A binder at this site on XisI, a protein from Bacteroidota, had to suit two kinds of surface at once: a polar loop, whose backbone and acidic side chains offered hydrogen bonds, and a neighbouring patch of aromatic and aliphatic groups. Polar atoms generally need partners to repay the cost of leaving water, while nonpolar surfaces need a matching shape.

The target sequence, possibly one domain of the protein, was: MAEVKKYQDIILKVLEDYKGQFKKTSKDIQALIVADKENFHYQLMWLGWDGNRHIFTVITFLSIINGKIWVQQDSTEAGIANMLVEEGIPKSDIVLGYFPSDHRALTEFAAA

The starting binder was a nanobody of 112 residues: EVQLVESGGGLVQAGGSLRLSCVASGILVRTRQLAWYRQPPGNERDWVATIHQTIELYADSVKGRFTVSRDNAKNTLYLQMNSLEPEDTATYYCWDHNNDIWGQGTLVTVSS

The predicted pose of the binder on its target:
Amino acid sequence: MAEVKKYQDIILKVLEDYKGQFKKTSKDIQALIVADKENFHYQLMWLGWDGNRHIFTVITFLSIINGKIWVQQDSTEAGIANMLVEEGIPKSDIVLGYFPSDHRALTEFAAA
Amino acid sequence: EVQLVESGGGLVQAGGSLRLSCVASGILVRTRQLAWYRQPPGNERDWVATIHQTIELYADSVKGRFTVSRDNAKNTLYLQMNSLEPEDTATYYCWDHNNDIWGQGTLVTVSS
């Protein structure tokens, strides 16, 4: 329980830090963090309009499952998993959920 | 709107090399999980290689012989195939995991 709270706090810090790297130069597009703290799901997304194109895009989506952080979606260039490691989370507690299980075994991150 | 177009296939002798290209439009290759698959005649598609951020993964059958890479300026994914064997004969497809979009494929035939 204490470790889940710690990981949740780190996830939200990483999402806030990444969100903060974008200067808001358009009034029609916003970065939005959506967090379901009860079920341990967290995402960062773009929402708005680029001209007449509707922007509704998940940038990254994370879950805490059985004490490990699952990176379910990651369209960042630098990598959310790398940012979590920089914050002190061991690779053995991070699962690259965007790879199938047998592909995860080929990485330095946890397979499950 | 998302398109992937493979090229570079052809007939090559065993031991030879080829480089396949996959030109993307509607997405940026630098932010995507992209993969190469191949379909031998009369068989299902088999995974070959995946690239996402700094991670490159390879099937055991091609590890050490094939290299996946990308050129962000040209928005192009590559597969460098060295030490080709007749068993590498297949139609090669690139795949955008994020959108579940496939190219039309490029045929590679390796003769003995």
């Amino acid at each position: 329980m204490a470790e889940v709270k710690k990981y949740q706090d780190i996830i939200l810090k990483v999402l806030e830090d990444y969100k903060g790297q974008f200067k808001k130069t358009s009034k029609d597009i916003q970065a939005l963090i959506v967090a379901d703290k009860e079920n341990f799901h967290y995402q960062l997304m773009w929402l708005g309009w680029d001209g007449n194109r509707h922007i509704f895009t998940v940038i990254t989506f994370l879950s805490i499952i059985n004490g490990k952080i699952w990176v379910q979606q990651d369209s960042t260039e630098a990598g959310i998993a790398n940012m979590l490691v920089e914050e002190g989370i061991p690779k053995s507690d991070i699962v690259l959920g965007y790879f199938p299980s047998d592909h995860r075994a080929l990485t330095e991150f946890a397979a499950a | 709107e998302v398109q992937l177009v493979e090229s570079g296939g052809g007939l090559v002798q065993a031991g030879g090399s080829l480089r396949l290209s996959c030109v993307a439009s509607g997405i940026l290759v630098r932010t995507r999980q992209l993969a190469w698959y191949r379909q031998p005649p009369g068989n299902e598609r088999d995974w070959v290689a995946t690239i996402h951020q700094t991670i490159e993964l390879y099937a055991d059958s091609v590890k050490g012989r094939f290299t996946v890479s990308r050129d962000n300026a040209k928005n192009t994914l590559y597969l460098q195939m060295n030490s080709l064997e007749p068993e590498d004969t297949a139609t090669y497809y690139c795949w955008d995991h994020n959108n579940d979009i496939w190219g039309q494929g490029t045929l590679v035939t390796v003769s003995s």

Numbering runs sequentially along each chain and follows no antibody scheme. All structures and effects described here came from structure prediction, and real binding may differ.

At the start, the binder's R30, in CDR1, formed a salt bridge with E77 in the target's polar loop, while Q33 lay against target Y98 and F99. From CDR2, H52 and Q53 hydrogen-bonded to the polar stretch, and I55 and L57 met target F99. Framework W47 rested on the target's helical H103 and L106, and N98 in CDR3 bonded to target Q73. Each step was built on, and compared with, the working design, meaning the best one so far.

In the first step, H to Y at position 52 appeared severely detrimental to predicted binding. This CDR2 histidine had bridged both surfaces, bonding to the backbone of target D74 while lying against Y98 and F99. With tyrosine, the binder could not be placed reliably. The longer side chain probably could not fit while preserving that bond, and histidine stayed.

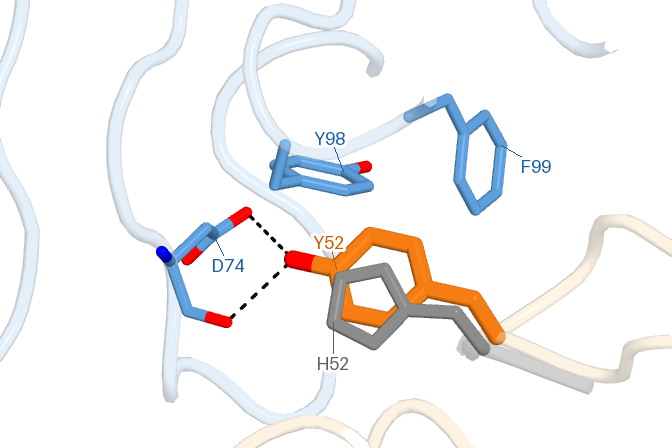
H to Y at position 52 beside target D74, Y98 and F99, with the old side chain gray, the new one orange and target residues blue. In every panel, a dashed line is a polar contact in that particular model; the description keeps to bonds found in a majority of the models.

Predicted binding with L to Y at position 57 worsened. Leucine had touched target F99, H103, L106 and T107. Tyrosine kept all four and added a hydrogen bond to H103, while binder Q53 and T54 gained contacts too. These additions did not explain the decline, and the swap was dropped.

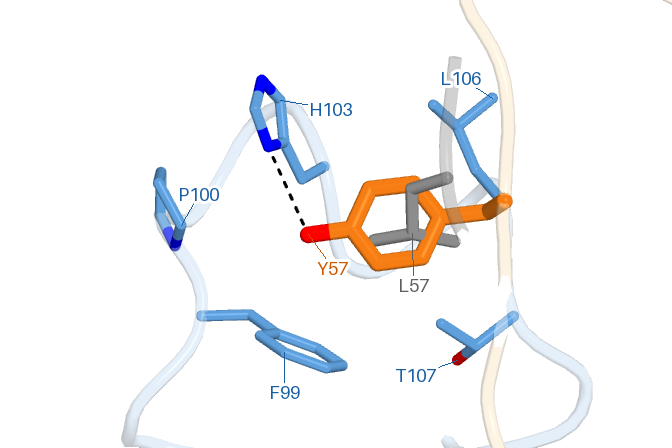
L to Y at position 57, with target F99, P100, H103, L106 and T107.

When Q to F at position 33 was introduced, predicted binding declined sharply. Glutamine had bonded to the backbone of target Y98 and rested against Y98 and F99. Phenylalanine might have seemed a natural partner for those rings, but it yielded no trustworthy model of the complex, perhaps because its rigid ring lacked room. It was discarded.

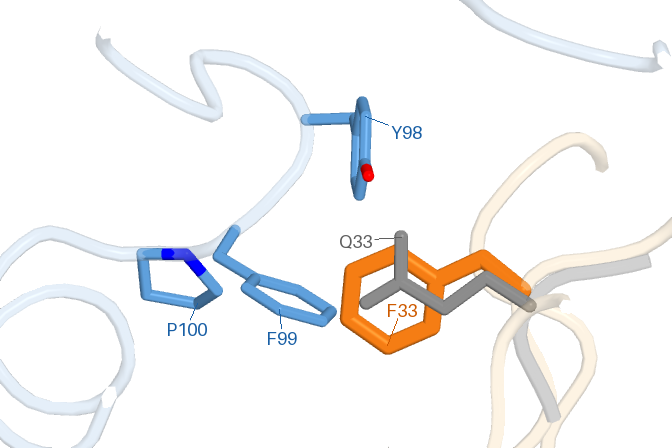
Q to F at position 33, near target Y98, F99 and P100.

The binder was next altered by L to I at position 57, and its predicted grip tightened. Isoleucine kept target F99, H103 and L106, although T107 slipped away in this model. Nearby, binder I55 reached target F109, Q53 met G79, and T54 bonded to N82. Moving the branch closer to the backbone may have seated CDR2 better. This became the working design.

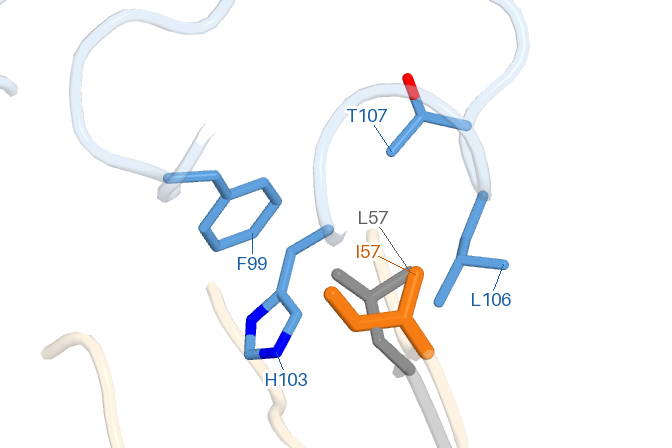
L to I at position 57, with target F99, H103, L106 and T107.

The swap of T to D at position 54 appeared inconsequential for predicted binding. Both residues bonded to the target's helical N82, whose amide can partner either a hydroxyl or a carboxylate. The charge brought no evident benefit, so threonine remained.

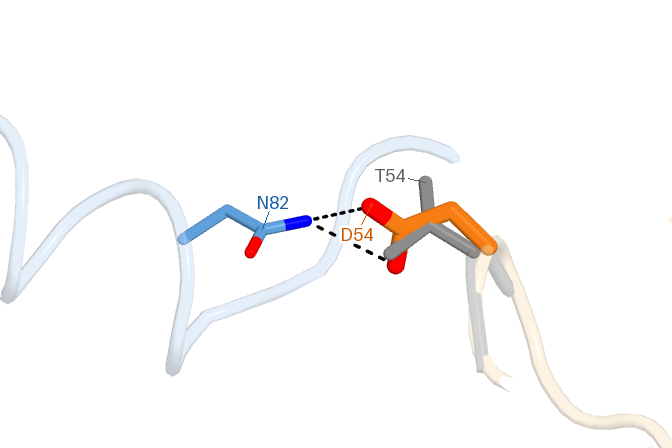
T to D at position 54, beside target N82.

With Q to S at position 53 and H to V at position 97 together, predicted binding improved. Glutamine had bonded to target D74 and the backbone of T76; the shorter serine bonded instead to the backbone of E77 and G79. In CDR3, histidine had only grazed target Y98, and valine made no consistent contact. Framework N72 gained a bond to target E77, while the R30 salt bridge and a contact between binder T50 and target F99 disappeared. Serine's fit to the loop was a plausible cause, but neither swap was tested alone. Both entered the working design.

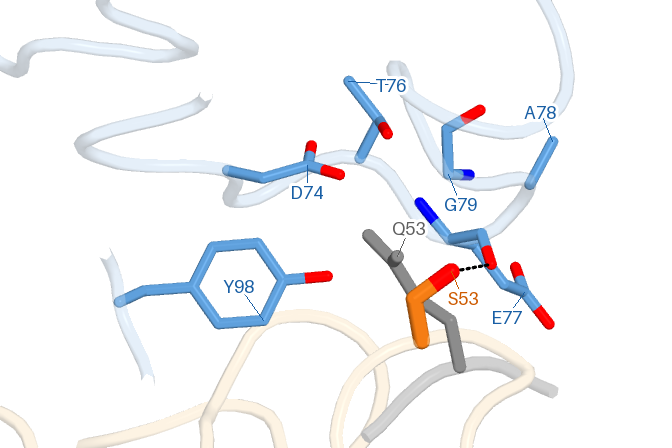
Q to S at position 53, with target D74, T76, E77, A78, G79 and Y98.

When R to H at position 30 entered the working design, predicted binding held steady. Either side chain lay against target E77, and binder S53 traded its backbone partners for T76. Arginine had no salt bridge to lose in this background, which may explain the tolerance. It was retained.

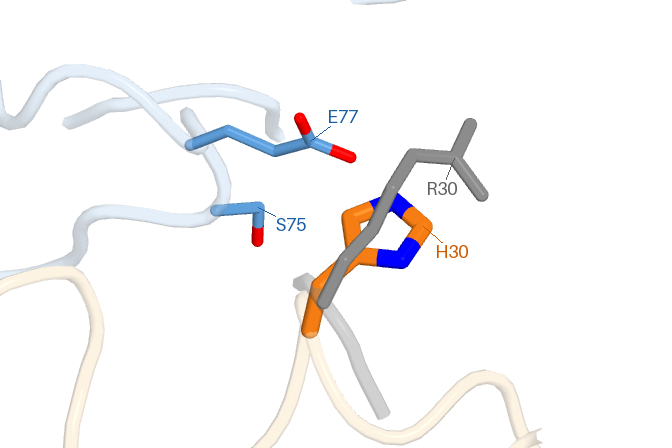
R to H at position 30, near target S75 and E77.

The binder was then altered by Q to I at position 33 and S to Q at position 53, and its predicted grip loosened greatly. Isoleucine touched target Y98 but lost glutamine's backbone bond and its contact with F99. Q53 returned to target D74 and T76, and the R30 salt bridge reappeared, while binder H52 lost F99 and N72 lost E77. Blame could not be divided between the swaps, and neither was kept.

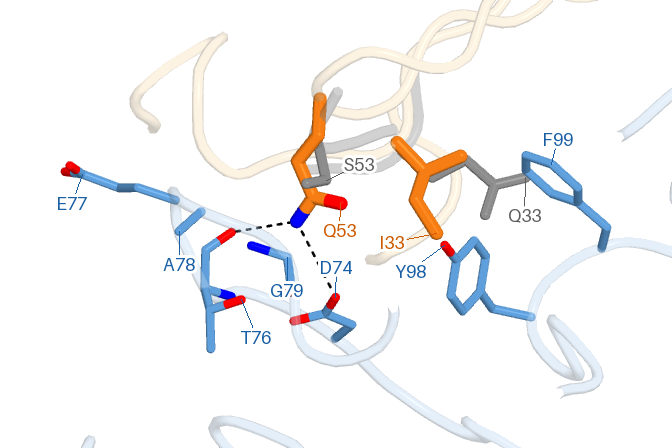
Q to I at position 33 and S to Q at position 53, with target D74, the T76 to G79 loop, Y98 and F99.

The swap of I to L at position 55 appeared detrimental to predicted binding. Leucine kept target F99 and added T107, and the R30 salt bridge returned, but binder H52 lost F99 and N72 lost its bond to E77. The different branching may have nudged CDR2 out of its preferred seat. Isoleucine stayed.

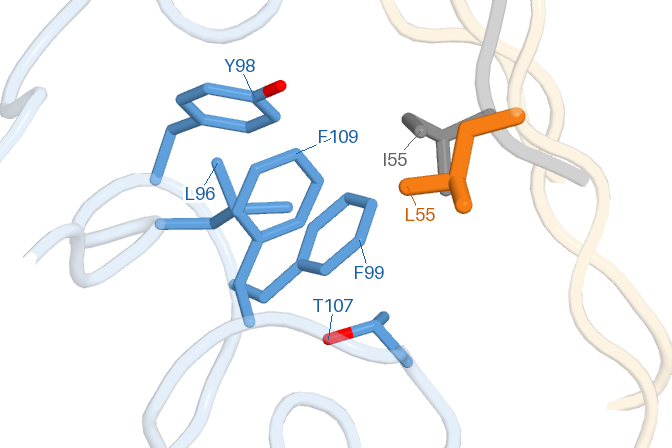
I to L at position 55, with target L96, Y98, F99, T107 and F109.

Predicted binding with R to L at position 30 and T to W at position 31 worsened. Leucine still lay against target E77, and tryptophan rested on S75, which threonine had only brushed. Binder S53 switched its bonds to target D74 and T76, and N72 lost E77. Two hydrophobic groups may have suited this polar edge poorly, though their separate effects were unknown. The pair was dropped.

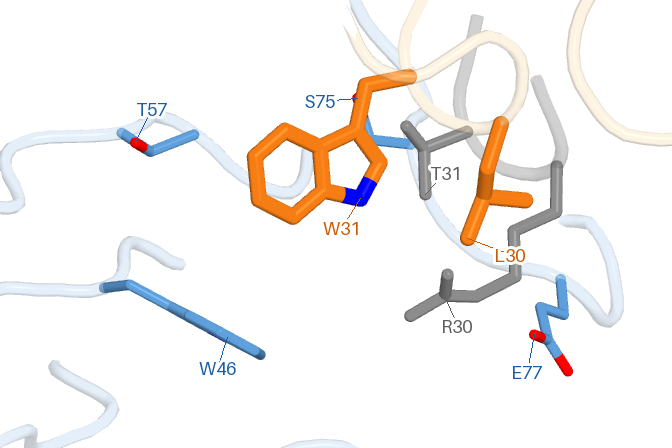
R to L at position 30 and T to W at position 31, with target W46, T57, S75 and E77.

When S to G at position 53 was introduced, predicted binding declined steeply. Serine's bonds to the backbone of target E77 and G79 vanished, glycine scarcely reached E77, and the binder shifted on the target. This suggested that the hydroxyl helped anchor CDR2, although glycine's flexibility could also have contributed. Serine stayed.

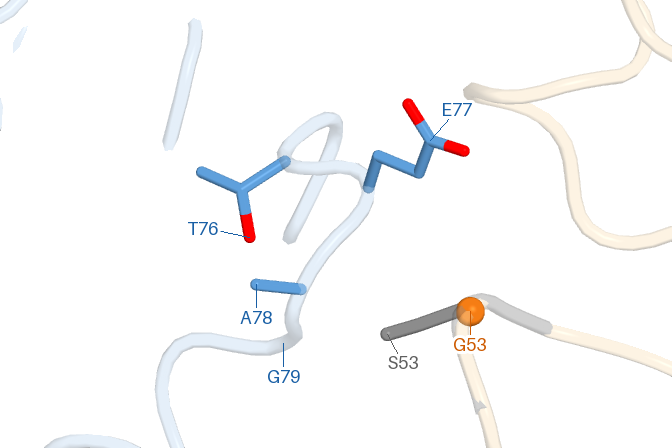
S to G at position 53, beside target T76, E77, A78 and G79.

The binder was altered by Y to F at position 58, and its predicted grip was essentially unchanged. Both rings sat at the margin of the interface, hardly meeting target L106, so the hydroxyl apparently had little to do there. Tyrosine was kept.

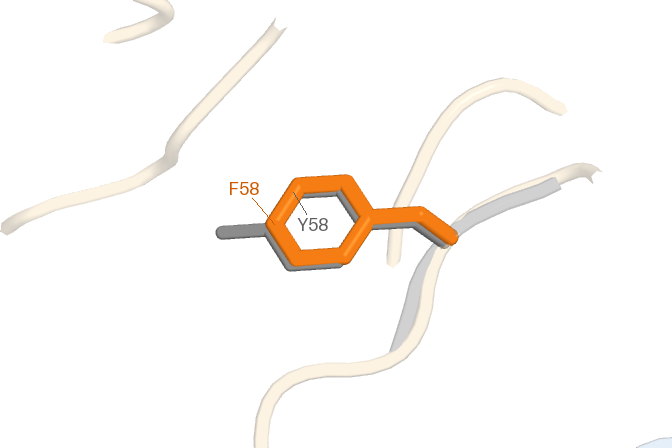
Y to F at position 58, with no target residue close enough to be drawn.

The swap of N to Y at position 98 of the binder appeared inconsequential for predicted binding. By now this CDR3 asparagine only skimmed target Q73, and the larger tyrosine did no more. The working design stood.

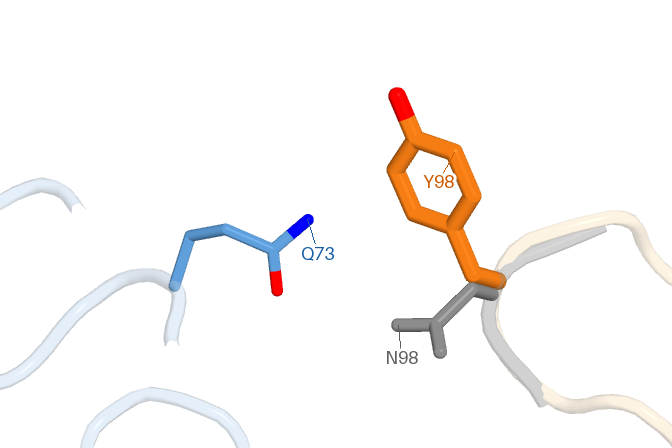
N to Y at binder position 98, near target Q73.

Predicted binding with Q to L at position 33 improved. Leucine gave up the bond to the backbone of target Y98 but nestled against both Y98 and F99. Binder H52 left F99, settled against D74 and gained a bond to the backbone of T76, and the R30 salt bridge returned. Leucine probably supplied a nonpolar surface shaped for the two rings, without phenylalanine's bulk or isoleucine's early branch. This became the working design.

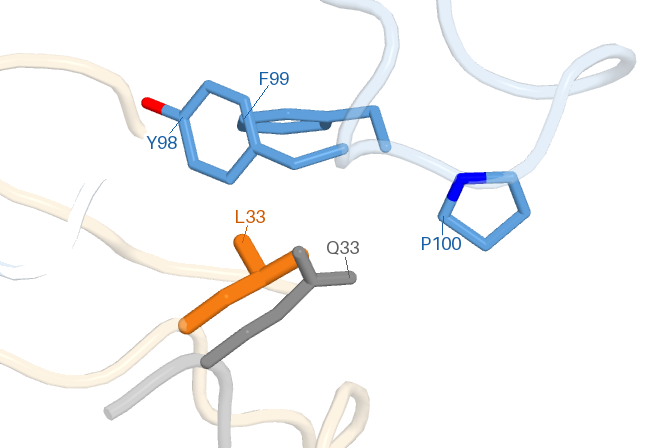
Q to L at position 33, with target Y98, F99 and P100.

When I to Y at position 57 was introduced, predicted binding declined. Tyrosine again bonded to target H103, but it lost T107, which isoleucine reached in this design, and binder H52 lost its bond to the backbone of D74. Having fared worse in two backgrounds, the ring seemed a poor fit against this helix, and isoleucine remained.

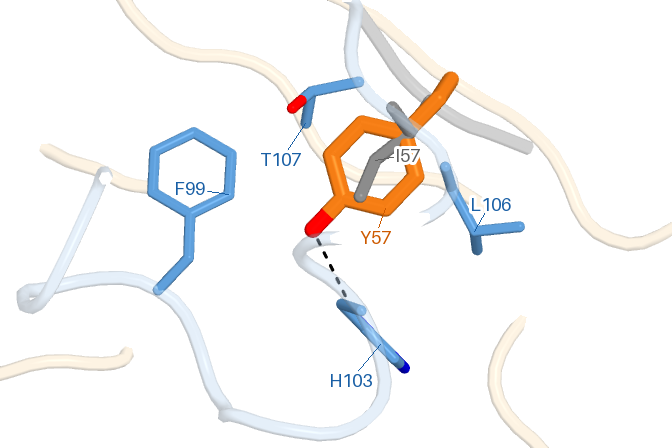
I to Y at position 57, with target F99, H103, L106 and T107.

The binder was altered by S to T at position 53 and I to V at position 57, and its predicted grip loosened. Serine had been bonding to the backbone of target E77, A78 and G79; threonine merely touched the latter two, despite its hydroxyl. The shorter valine kept target L106 and T107 but lost F99 and H103. Either loss could have outweighed the gains elsewhere, which included a bond from binder T50 to target H103. Both swaps were discarded.

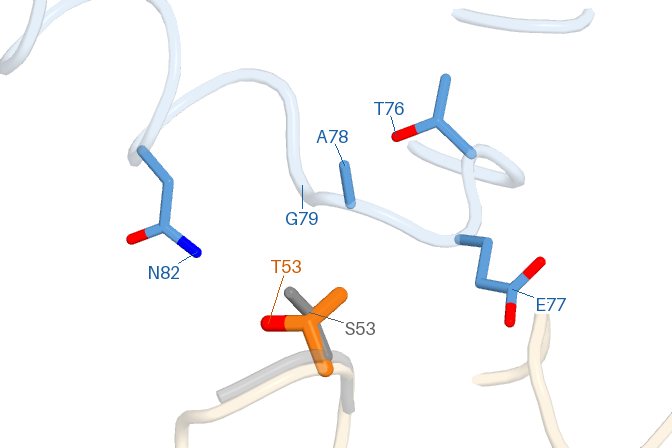
S to T at position 53, with target T76, E77, A78, G79 and N82.

The swap of S to Y at position 53 appeared strongly detrimental to predicted binding. Tyrosine lay against target A78 and G79 without serine's backbone bonds. Its neighbours suffered too, as binder H52 lost its bond to T76 and T54 its bond to N82. The ring probably held CDR2 away from the loop, and serine stayed.

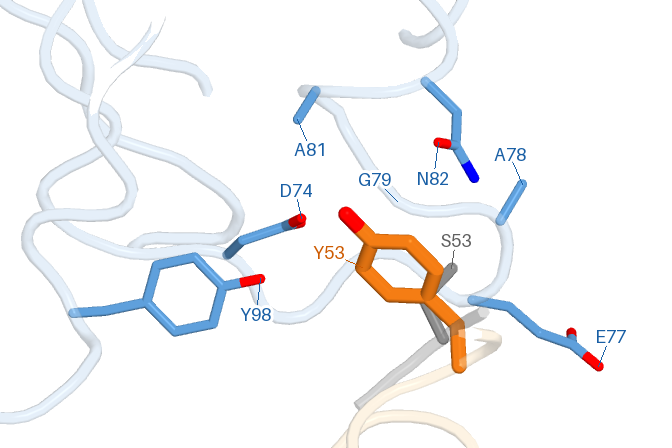
S to Y at position 53, with target D74, E77, A78, G79, A81, N82 and Y98.

Predicted binding with T to S at position 31 and T to N at position 54 held. Serine still touched target S75 and asparagine still bonded to N82, although binder S53 lost its bond to G79. These small polar residues seemed to do much the same jobs as the threonines, and the pair was not adopted.

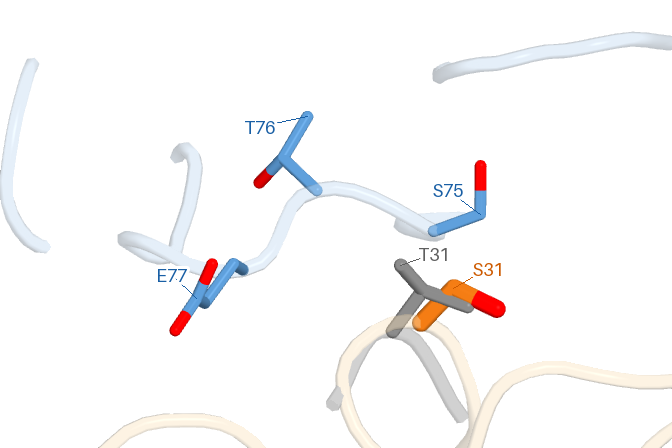
T to S at position 31, near target S75, T76 and E77.

The best design overall therefore carried Q to L at position 33, Q to S at 53, L to I at 57 and H to V at 97. It was predicted to bind far better than the start, with a confidently modelled interface.

Its sequence was: EVQLVESGGGLVQAGGSLRLSCVASGILVRTRLLAWYRQPPGNERDWVATIHSTIEIYADSVKGRFTVSRDNAKNTLYLQMNSLEPEDTATYYCWDVNNDIWGQGTLVTVSS

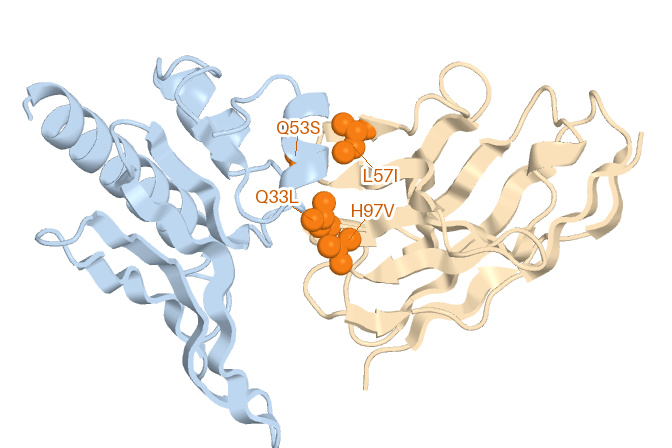
The whole final complex, with the target pale blue, the binder pale orange and side chains that differ from the start as orange spheres.

The predictions favored aliphatic side chains of particular shapes on the target's nonpolar patch: leucine at binder position 33 against Y98 and F99, isoleucine at 55 against F99 and F109, and isoleucine at 57 against F99, H103, L106 and T107, beside the untested W47. Along the polar stretch they favored histidine at 52, bonding to the backbone of target D74 and T76, serine at 53, bonding to the backbone from E77 to G79, and a small polar residue at 54 for N82. Binder positions 30, 31, 58 and 98 tolerated some change, and the contribution of V97 remained unresolved. The predictions disfavored phenylalanine at 33, tyrosine at 52, 53 or 57, glycine at 53, leucine at 55, and the hydrophobic pair at 30 and 31. Throughout, a close fit to the loop backbone and the nonpolar patch seemed to matter more than an added hydrogen bond or salt bridge.